Mutating a nanobody against a bacterial deaminase-reductase domain protein

Our target is a bacterial bifunctional deaminase-reductase C-terminal domain-containing protein from the candidate phyla: MKTRIVMVMSADGVIAKSSNHNPTEWTSKEDQELYKKITKEAGVMIFGQSTYDAIGMPLPGRLNIVLTRENRQDIPGTLEHKQGDLKLILEDLAKRGFKLVIIGGGTIVNSRFLEAGLVDELQLTIEPKLFGAGLRLFDQIDVNIDLELIEVVKLNDNTLNLIYKIKKTSNL

Our binder starts as this nanobody: EVQLVESGGGLVQAGESLRLSCAASGSDSSISFAGWYRQPPGKQREGVAAIFSSDWILYAESVKGRFAISKANAKNTVYLQMNSLRPEDTAVYYCKVMTRRGEYWGQGTQVTVSS

Computed backbone of the complex, before any changes:
């Protein structure tokens, strides 16, 4: 089973100008269609609570896992609320037969999975925008990780989608 | 500032229809996302339907096939057509709208479905 962070960002690496900045406001249609396709094919996604709560509804056709400490109602086969050890959550998903798990952000969730060494791939859409300030792909982590480029696709005349493999580093 | 005007609630019998409206007005009121949420008596607020600026539409499983969300961009208005209403659809319905300025909530409109 592989884990992949799938995120859209500006050319200067901003995923949102604020916690209220809806990605569909500034992202391309081609990115939105790719996101729907990838996440549906994977069959399972993991979000942070704030990212999920911005829409407040599960994405159809896939299992939605929300990382939260709150006691919330699950919807069998559609929406699950989890907390605790990220590795145990991924081990459970592997036992359930999932082959690819999408990490859908936000910044804090992306950072937790990366710091735990639990990310295999990084898929980034680069939109033709500069925001200067805002939320980043990761929050205040101190890493130096090499990537191997697997694929580059032009989604439209001005938008790129990149897939990187995260190289396994020595255990330093 | 964005202002939301909700309308269309009321008391109806099971099997009947209602249409909720949510009109956004004010400067910079272009809608990037809109959704309808409901709070049944004694329960937590839940999502009902949402529409994105890309015309991607989401429905809660409990309303799929009975409710339809739509928008009129020229009027900055979002609609919820509610058909085949059931007593369990009784709730206060809230419109949520997102614009470049942020997130806005309506005051809520009561929908009551009697058996």

On the target, the site combines helical residues (T24, E25, K29, Q32, Y35, K36 and D53 to I55) with loop residues, including N20, N22 and G56 to P60. Numbering is sequential along each chain and follows no antibody scheme. Every structure and binding outcome here is a computer prediction, not a measurement.

We begin with F33I/F52L/E103I, one mutation in each CDR. The binder's F33 rests against the target's I55, F52 meets T24 and I55, and E103 has no stable partner. Predicted affinity increases sharply, and this becomes our working design. I33 now touches the target's N22 and A54, and I103 reaches D53. L52 keeps I55 while its backbone hydrogen-bonds to N22 and T24. Smaller side chains may let the loops settle closer, though no single mutation can take the credit.

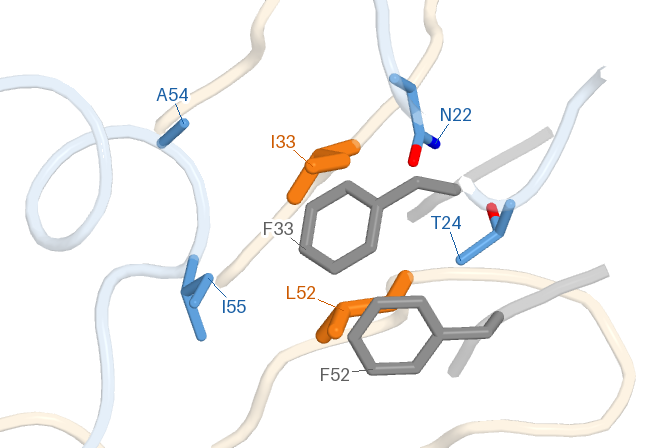
F52L and F33I near target N22, T24, A54 and I55, with old side chains gray, new ones orange and target residues blue. In every panel, a dashed line is a polar contact in that particular model; the text goes by what most predictions agree on, which may be fewer bonds.

L58N changes a CDR2 leucine that lies against the target's M57, L59 and P60. It is predicted to impair binding severely, so leucine stays. Asparagine retains only P60, probably because a polar amide is a poor match for this hydrophobic loop.

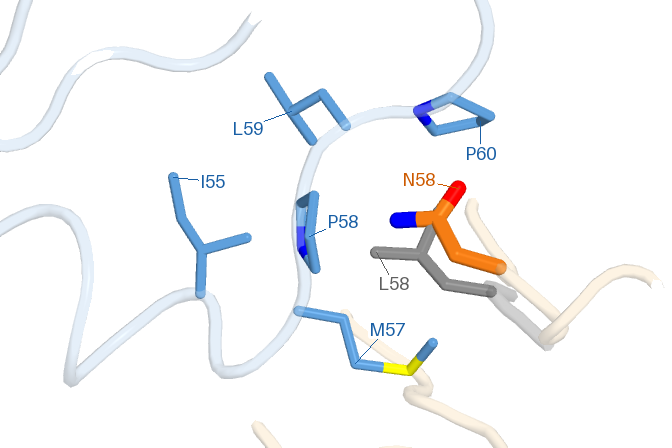
L58N with target M57, L59 and P60.

A50V enlarges a CDR2 alanine that touches the target's M57. It outperforms the working design in silico and is carried forward. Valine has the same partner, and its extra methyl groups may fill the space beside the methionine more snugly.

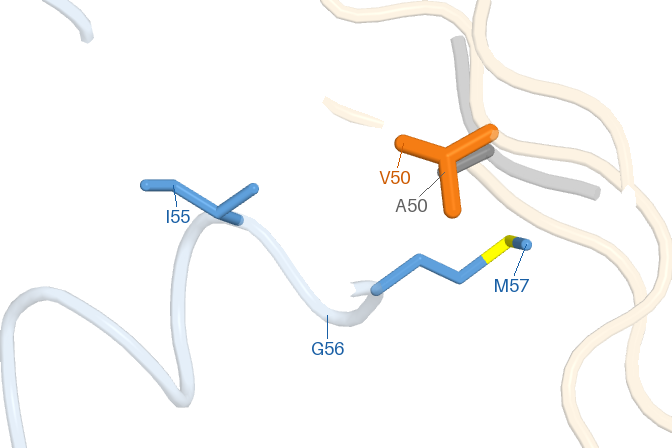
A50V beside target I55, G56 and M57.

Now take I33G/S53N/D55S. The binder's I33 contacts the target's N22, S53 contacts T24, and D55 forms a salt bridge with K29. Predicted affinity decreases, and we set the design aside. N53 hydrogen-bonds to the target's Q32 and the S55 backbone to K36, but G33 only grazes N22 and the salt bridge disappears. Those losses plausibly outweigh the gains.

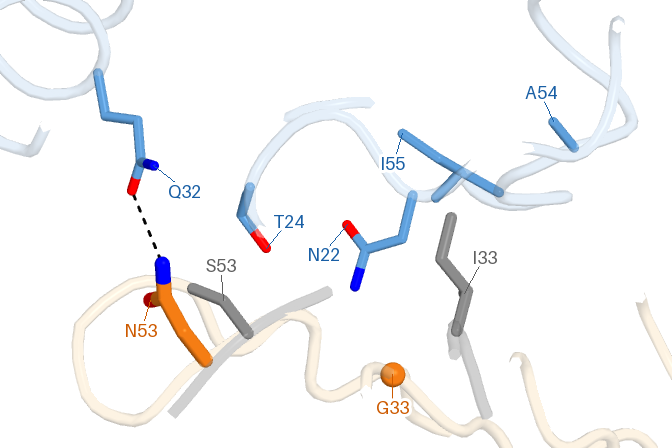
S53N and I33G with target N22, T24 and Q32.

In S32G/S54P/M98N, the outgoing S32 hydrogen-bonds to the target's N22 and E25, S54 brushes K29, and M98 lies against N20, N22 and A54. The combination is predicted to improve binding and becomes the working design. G32 and P54 make little or no contact, but N98 hydrogen-bonds to the backbone of target A54, and the binder's S53 now bonds to Q32. These bonds may help, as may proline's stiffening of CDR2.

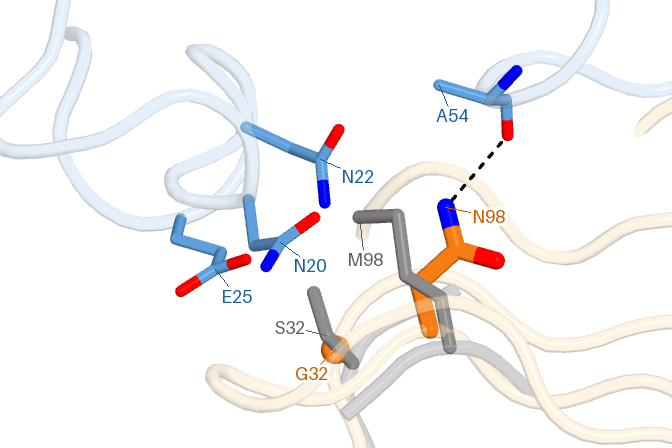
M98N and S32G with target N20, N22, E25 and A54.

Next is I33T/L52T/D55Y. The binder's I33 touches the target's N22, L52 meets I55 and bonds through its backbone to T24, and D55 engages K29 and K36. This design underperforms badly in silico and is dropped. The threonines hydrogen-bond to target E25 and T24, but T52 leaves I55, and Y55 merely leans on K29. The new polar contacts apparently cannot replace hydrophobic packing and a charge pair.

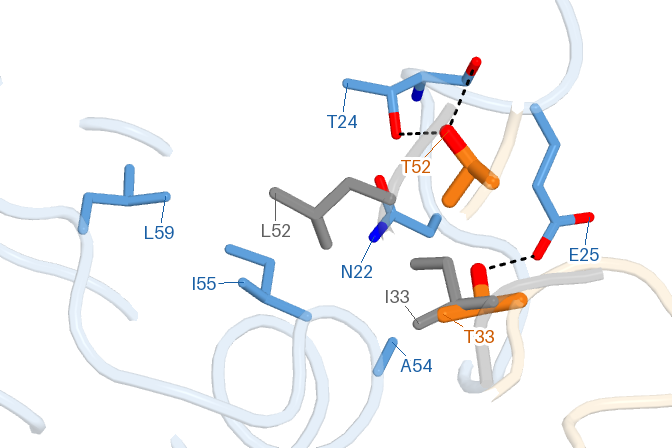
L52T and I33T among target N22, T24, E25 and I55.

L52M/Y59D/N98D alters that same leucine, along with Y59, which skims the target's M57, and N98, which bonds to A54. Predicted affinity decreases steeply, so none is kept. Methionine preserves leucine's contacts, but D98 loses the A54 bond and the binder's L58 slips off M57. One possible cause is that aspartate, unlike asparagine, cannot donate a hydrogen bond to a backbone carbonyl.

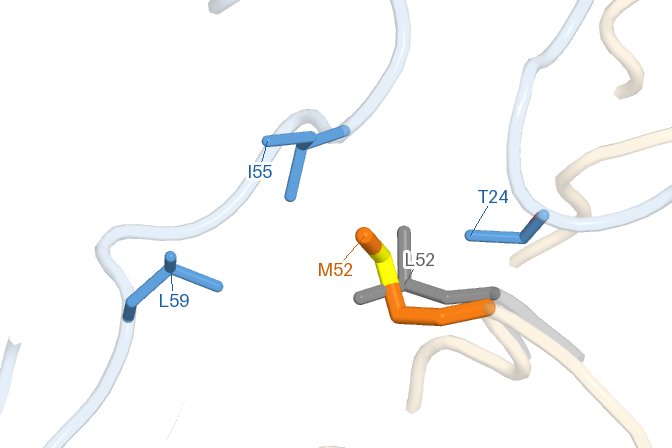
L52M with target T24, I55 and L59.

With L52H/R101M/I103L, we replace the leucine beside target I55 and two CDR3 residues in faint contact, R101 with N20 and I103 with D53 and A54. The set is predicted to impair binding greatly and is discarded. H52 still meets I55 and even bonds to its backbone, yet the binder's S53, N98 and R100 lose their hydrogen bonds. The cost may lie in those surrounding positions.

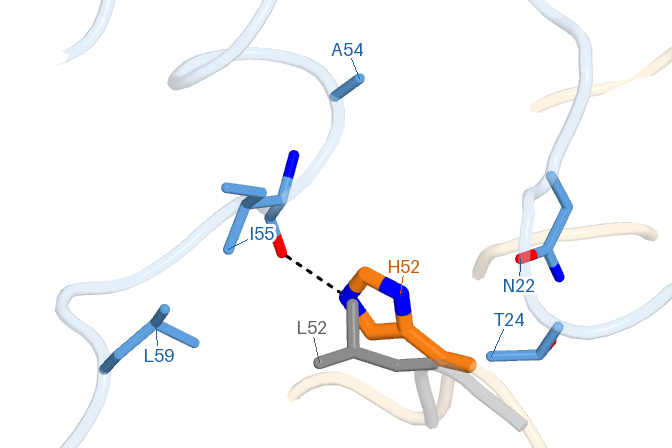
L52H near target N22, T24 and I55.

I33V/V50R/L52F changes the side chains resting on the target's N22, M57 and I55, respectively. In silico it underperforms by a wide margin, and the working design stands. No reliable bound structure emerges, so a poor fit of bulky, charged arginine beside M57 is only a guess.

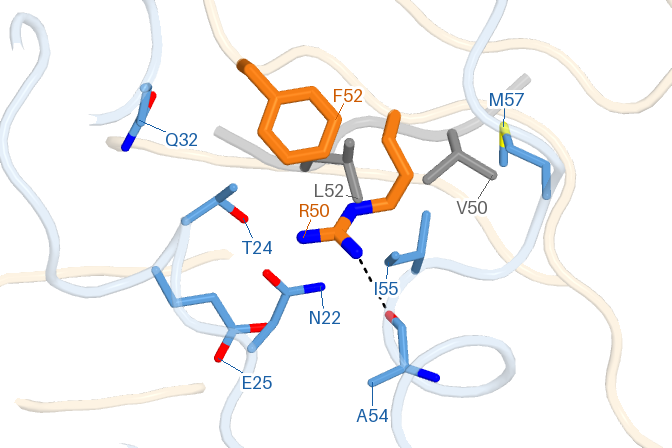
V50R and L52F with target T24, I55 and M57.

S53P/N98P/R100F replaces residues that hydrogen-bond to the target's Q32, A54 and N20. We see a large decrease in predicted affinity and keep none of them. The complex is too uncertain to read contacts from, although proline cannot donate hydrogen bonds and could distort both loops.

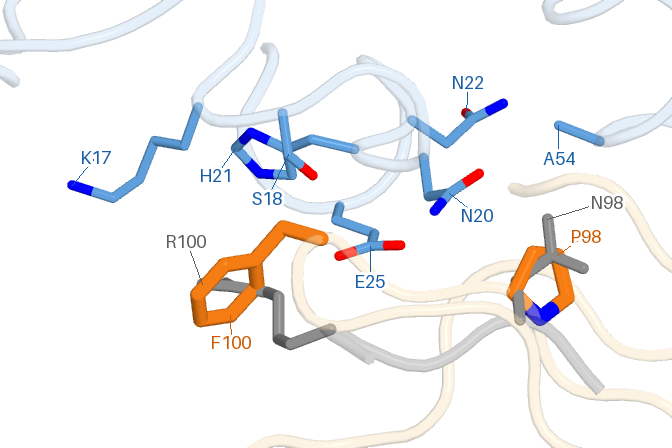
R100F and N98P near target N20, N22 and A54.

L52E changes only the leucine that contacts the target's T24 and I55. It is predicted to impair binding severely, so leucine remains. Glutamate engages T24 but abandons I55, and the binder's S53, D55 and W56 lose contacts with Q32 or K36. A charge seems poorly tolerated beside this hydrophobic surface, with effects that spread along CDR2.

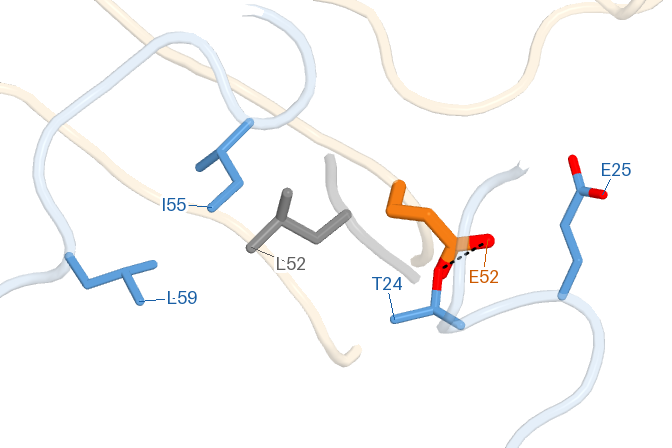
L52E with target T24, E25, I55 and L59.

In V50I/L52H/R101G, the original residues touch the target's M57, I55 and, lightly, N20. The design greatly underperforms in silico and is left behind. It cannot be placed on the target with confidence, so contacts offer no explanation.

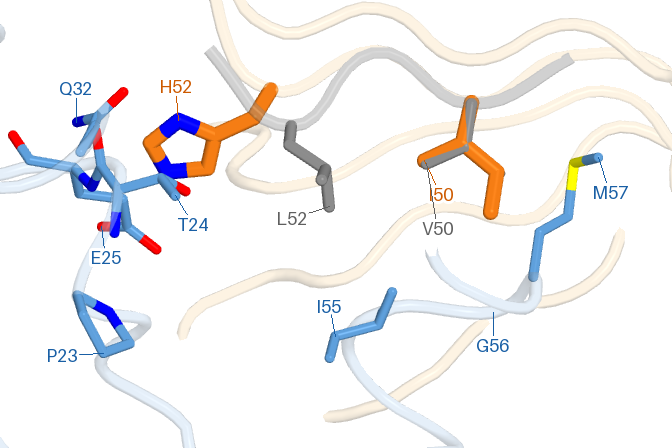
L52H and V50I laid onto the earlier design's pose, near target T24, I55 and M57.

L52F/R100E/G102S returns phenylalanine to the spot beside target I55, and changes R100, whose backbone bonds to N20, and G102, which grazes it. Predicted affinity decreases, and the working design is unchanged. F52 covers T24 and I55, and the E100 backbone bonds to target S18 instead. Neighboring CDR2 residues lose contacts with Q32, K36 and L59, perhaps because the ring shifts the loop.

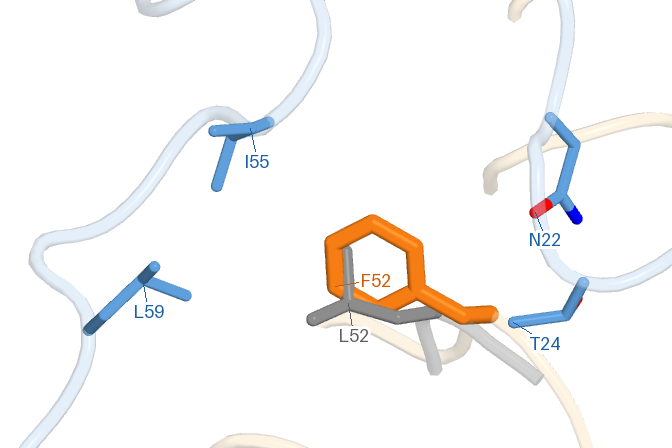
L52F beside target N22, T24, I55 and L59.

L52G/T99D/R101Q removes the side chain facing target I55 and swaps two that brush N20. This is predicted to impair binding heavily and is not adopted. G52 makes backbone bonds to N22 and T24 but no longer packs against I55, while D99 and Q101 stay peripheral. Backbone bonding alone appears insufficient here.

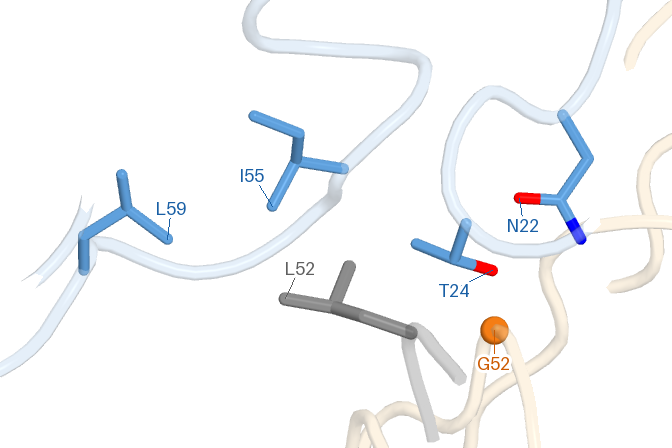
L52G with target N22, T24, I55 and L59.

L52I/T99S/G102R puts an isomer in place of the leucine on target I55, and again changes two residues skimming N20. It underperforms in silico and is not kept. I52 bonds through its backbone to N22 and T24 but loses I55, and nearby CDR2 contacts with Q32 and K36 go too. Side-chain branching may matter, although the accompanying mutations cloud that reading.

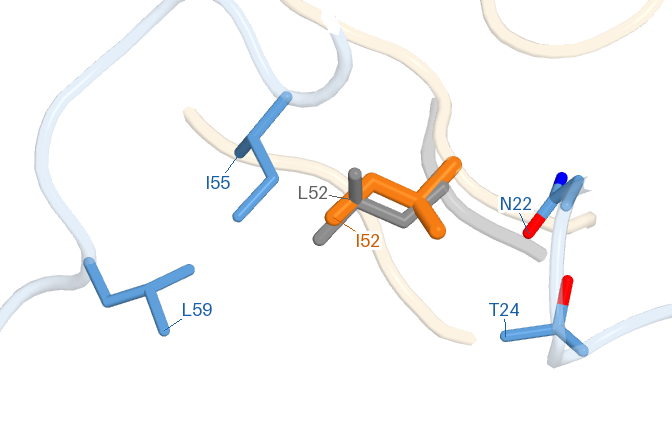
L52I near target N22, T24, I55 and L59.

The best design overall is therefore S32G/F33I/A50V/F52L/S54P/M98N/E103I, with a confidently modelled interface and predicted binding far better than at the start: EVQLVESGGGLVQAGESLRLSCAASGSDSSIGIAGWYRQPPGKQREGVAVILSPDWILYAESVKGRFAISKANAKNTVYLQMNSLRPEDTAVYYCKVNTRRGIYWGQGTQVTVSS

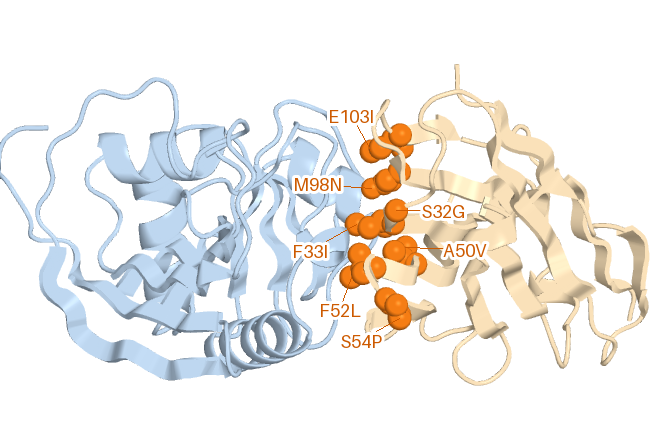
The final complex, with the target pale blue, the binder pale orange and side chains that differ from the start as orange spheres.

So what does this target want? The predictions favor a hydrophobic CDR2 face, with the binder's V50 on the target's M57, L52 on I55, and L58 across M57, L59 and P60. Single mutations support valine over alanine at 50, leucine over glutamate at 52, and leucine over asparagine at 58. The binder's W56, never varied, spans the target's T24, Q32, Y35, K36 and L59, while I33 rests on N22.

Around that face, the favored design makes polar contacts from binder to target: S53 to Q32, acidic D55 to K29, the R100 backbone to N20, and Y37, K96 and N98 to the backbones of G56, D53 and A54. The predictions argue against a polar residue at 58 or a negative charge at 52. More tentatively, since those mutations came in groups, they disfavor the other replacements tried for L52, arginine at 50, losing the charge at 55, and proline at 53 or 98.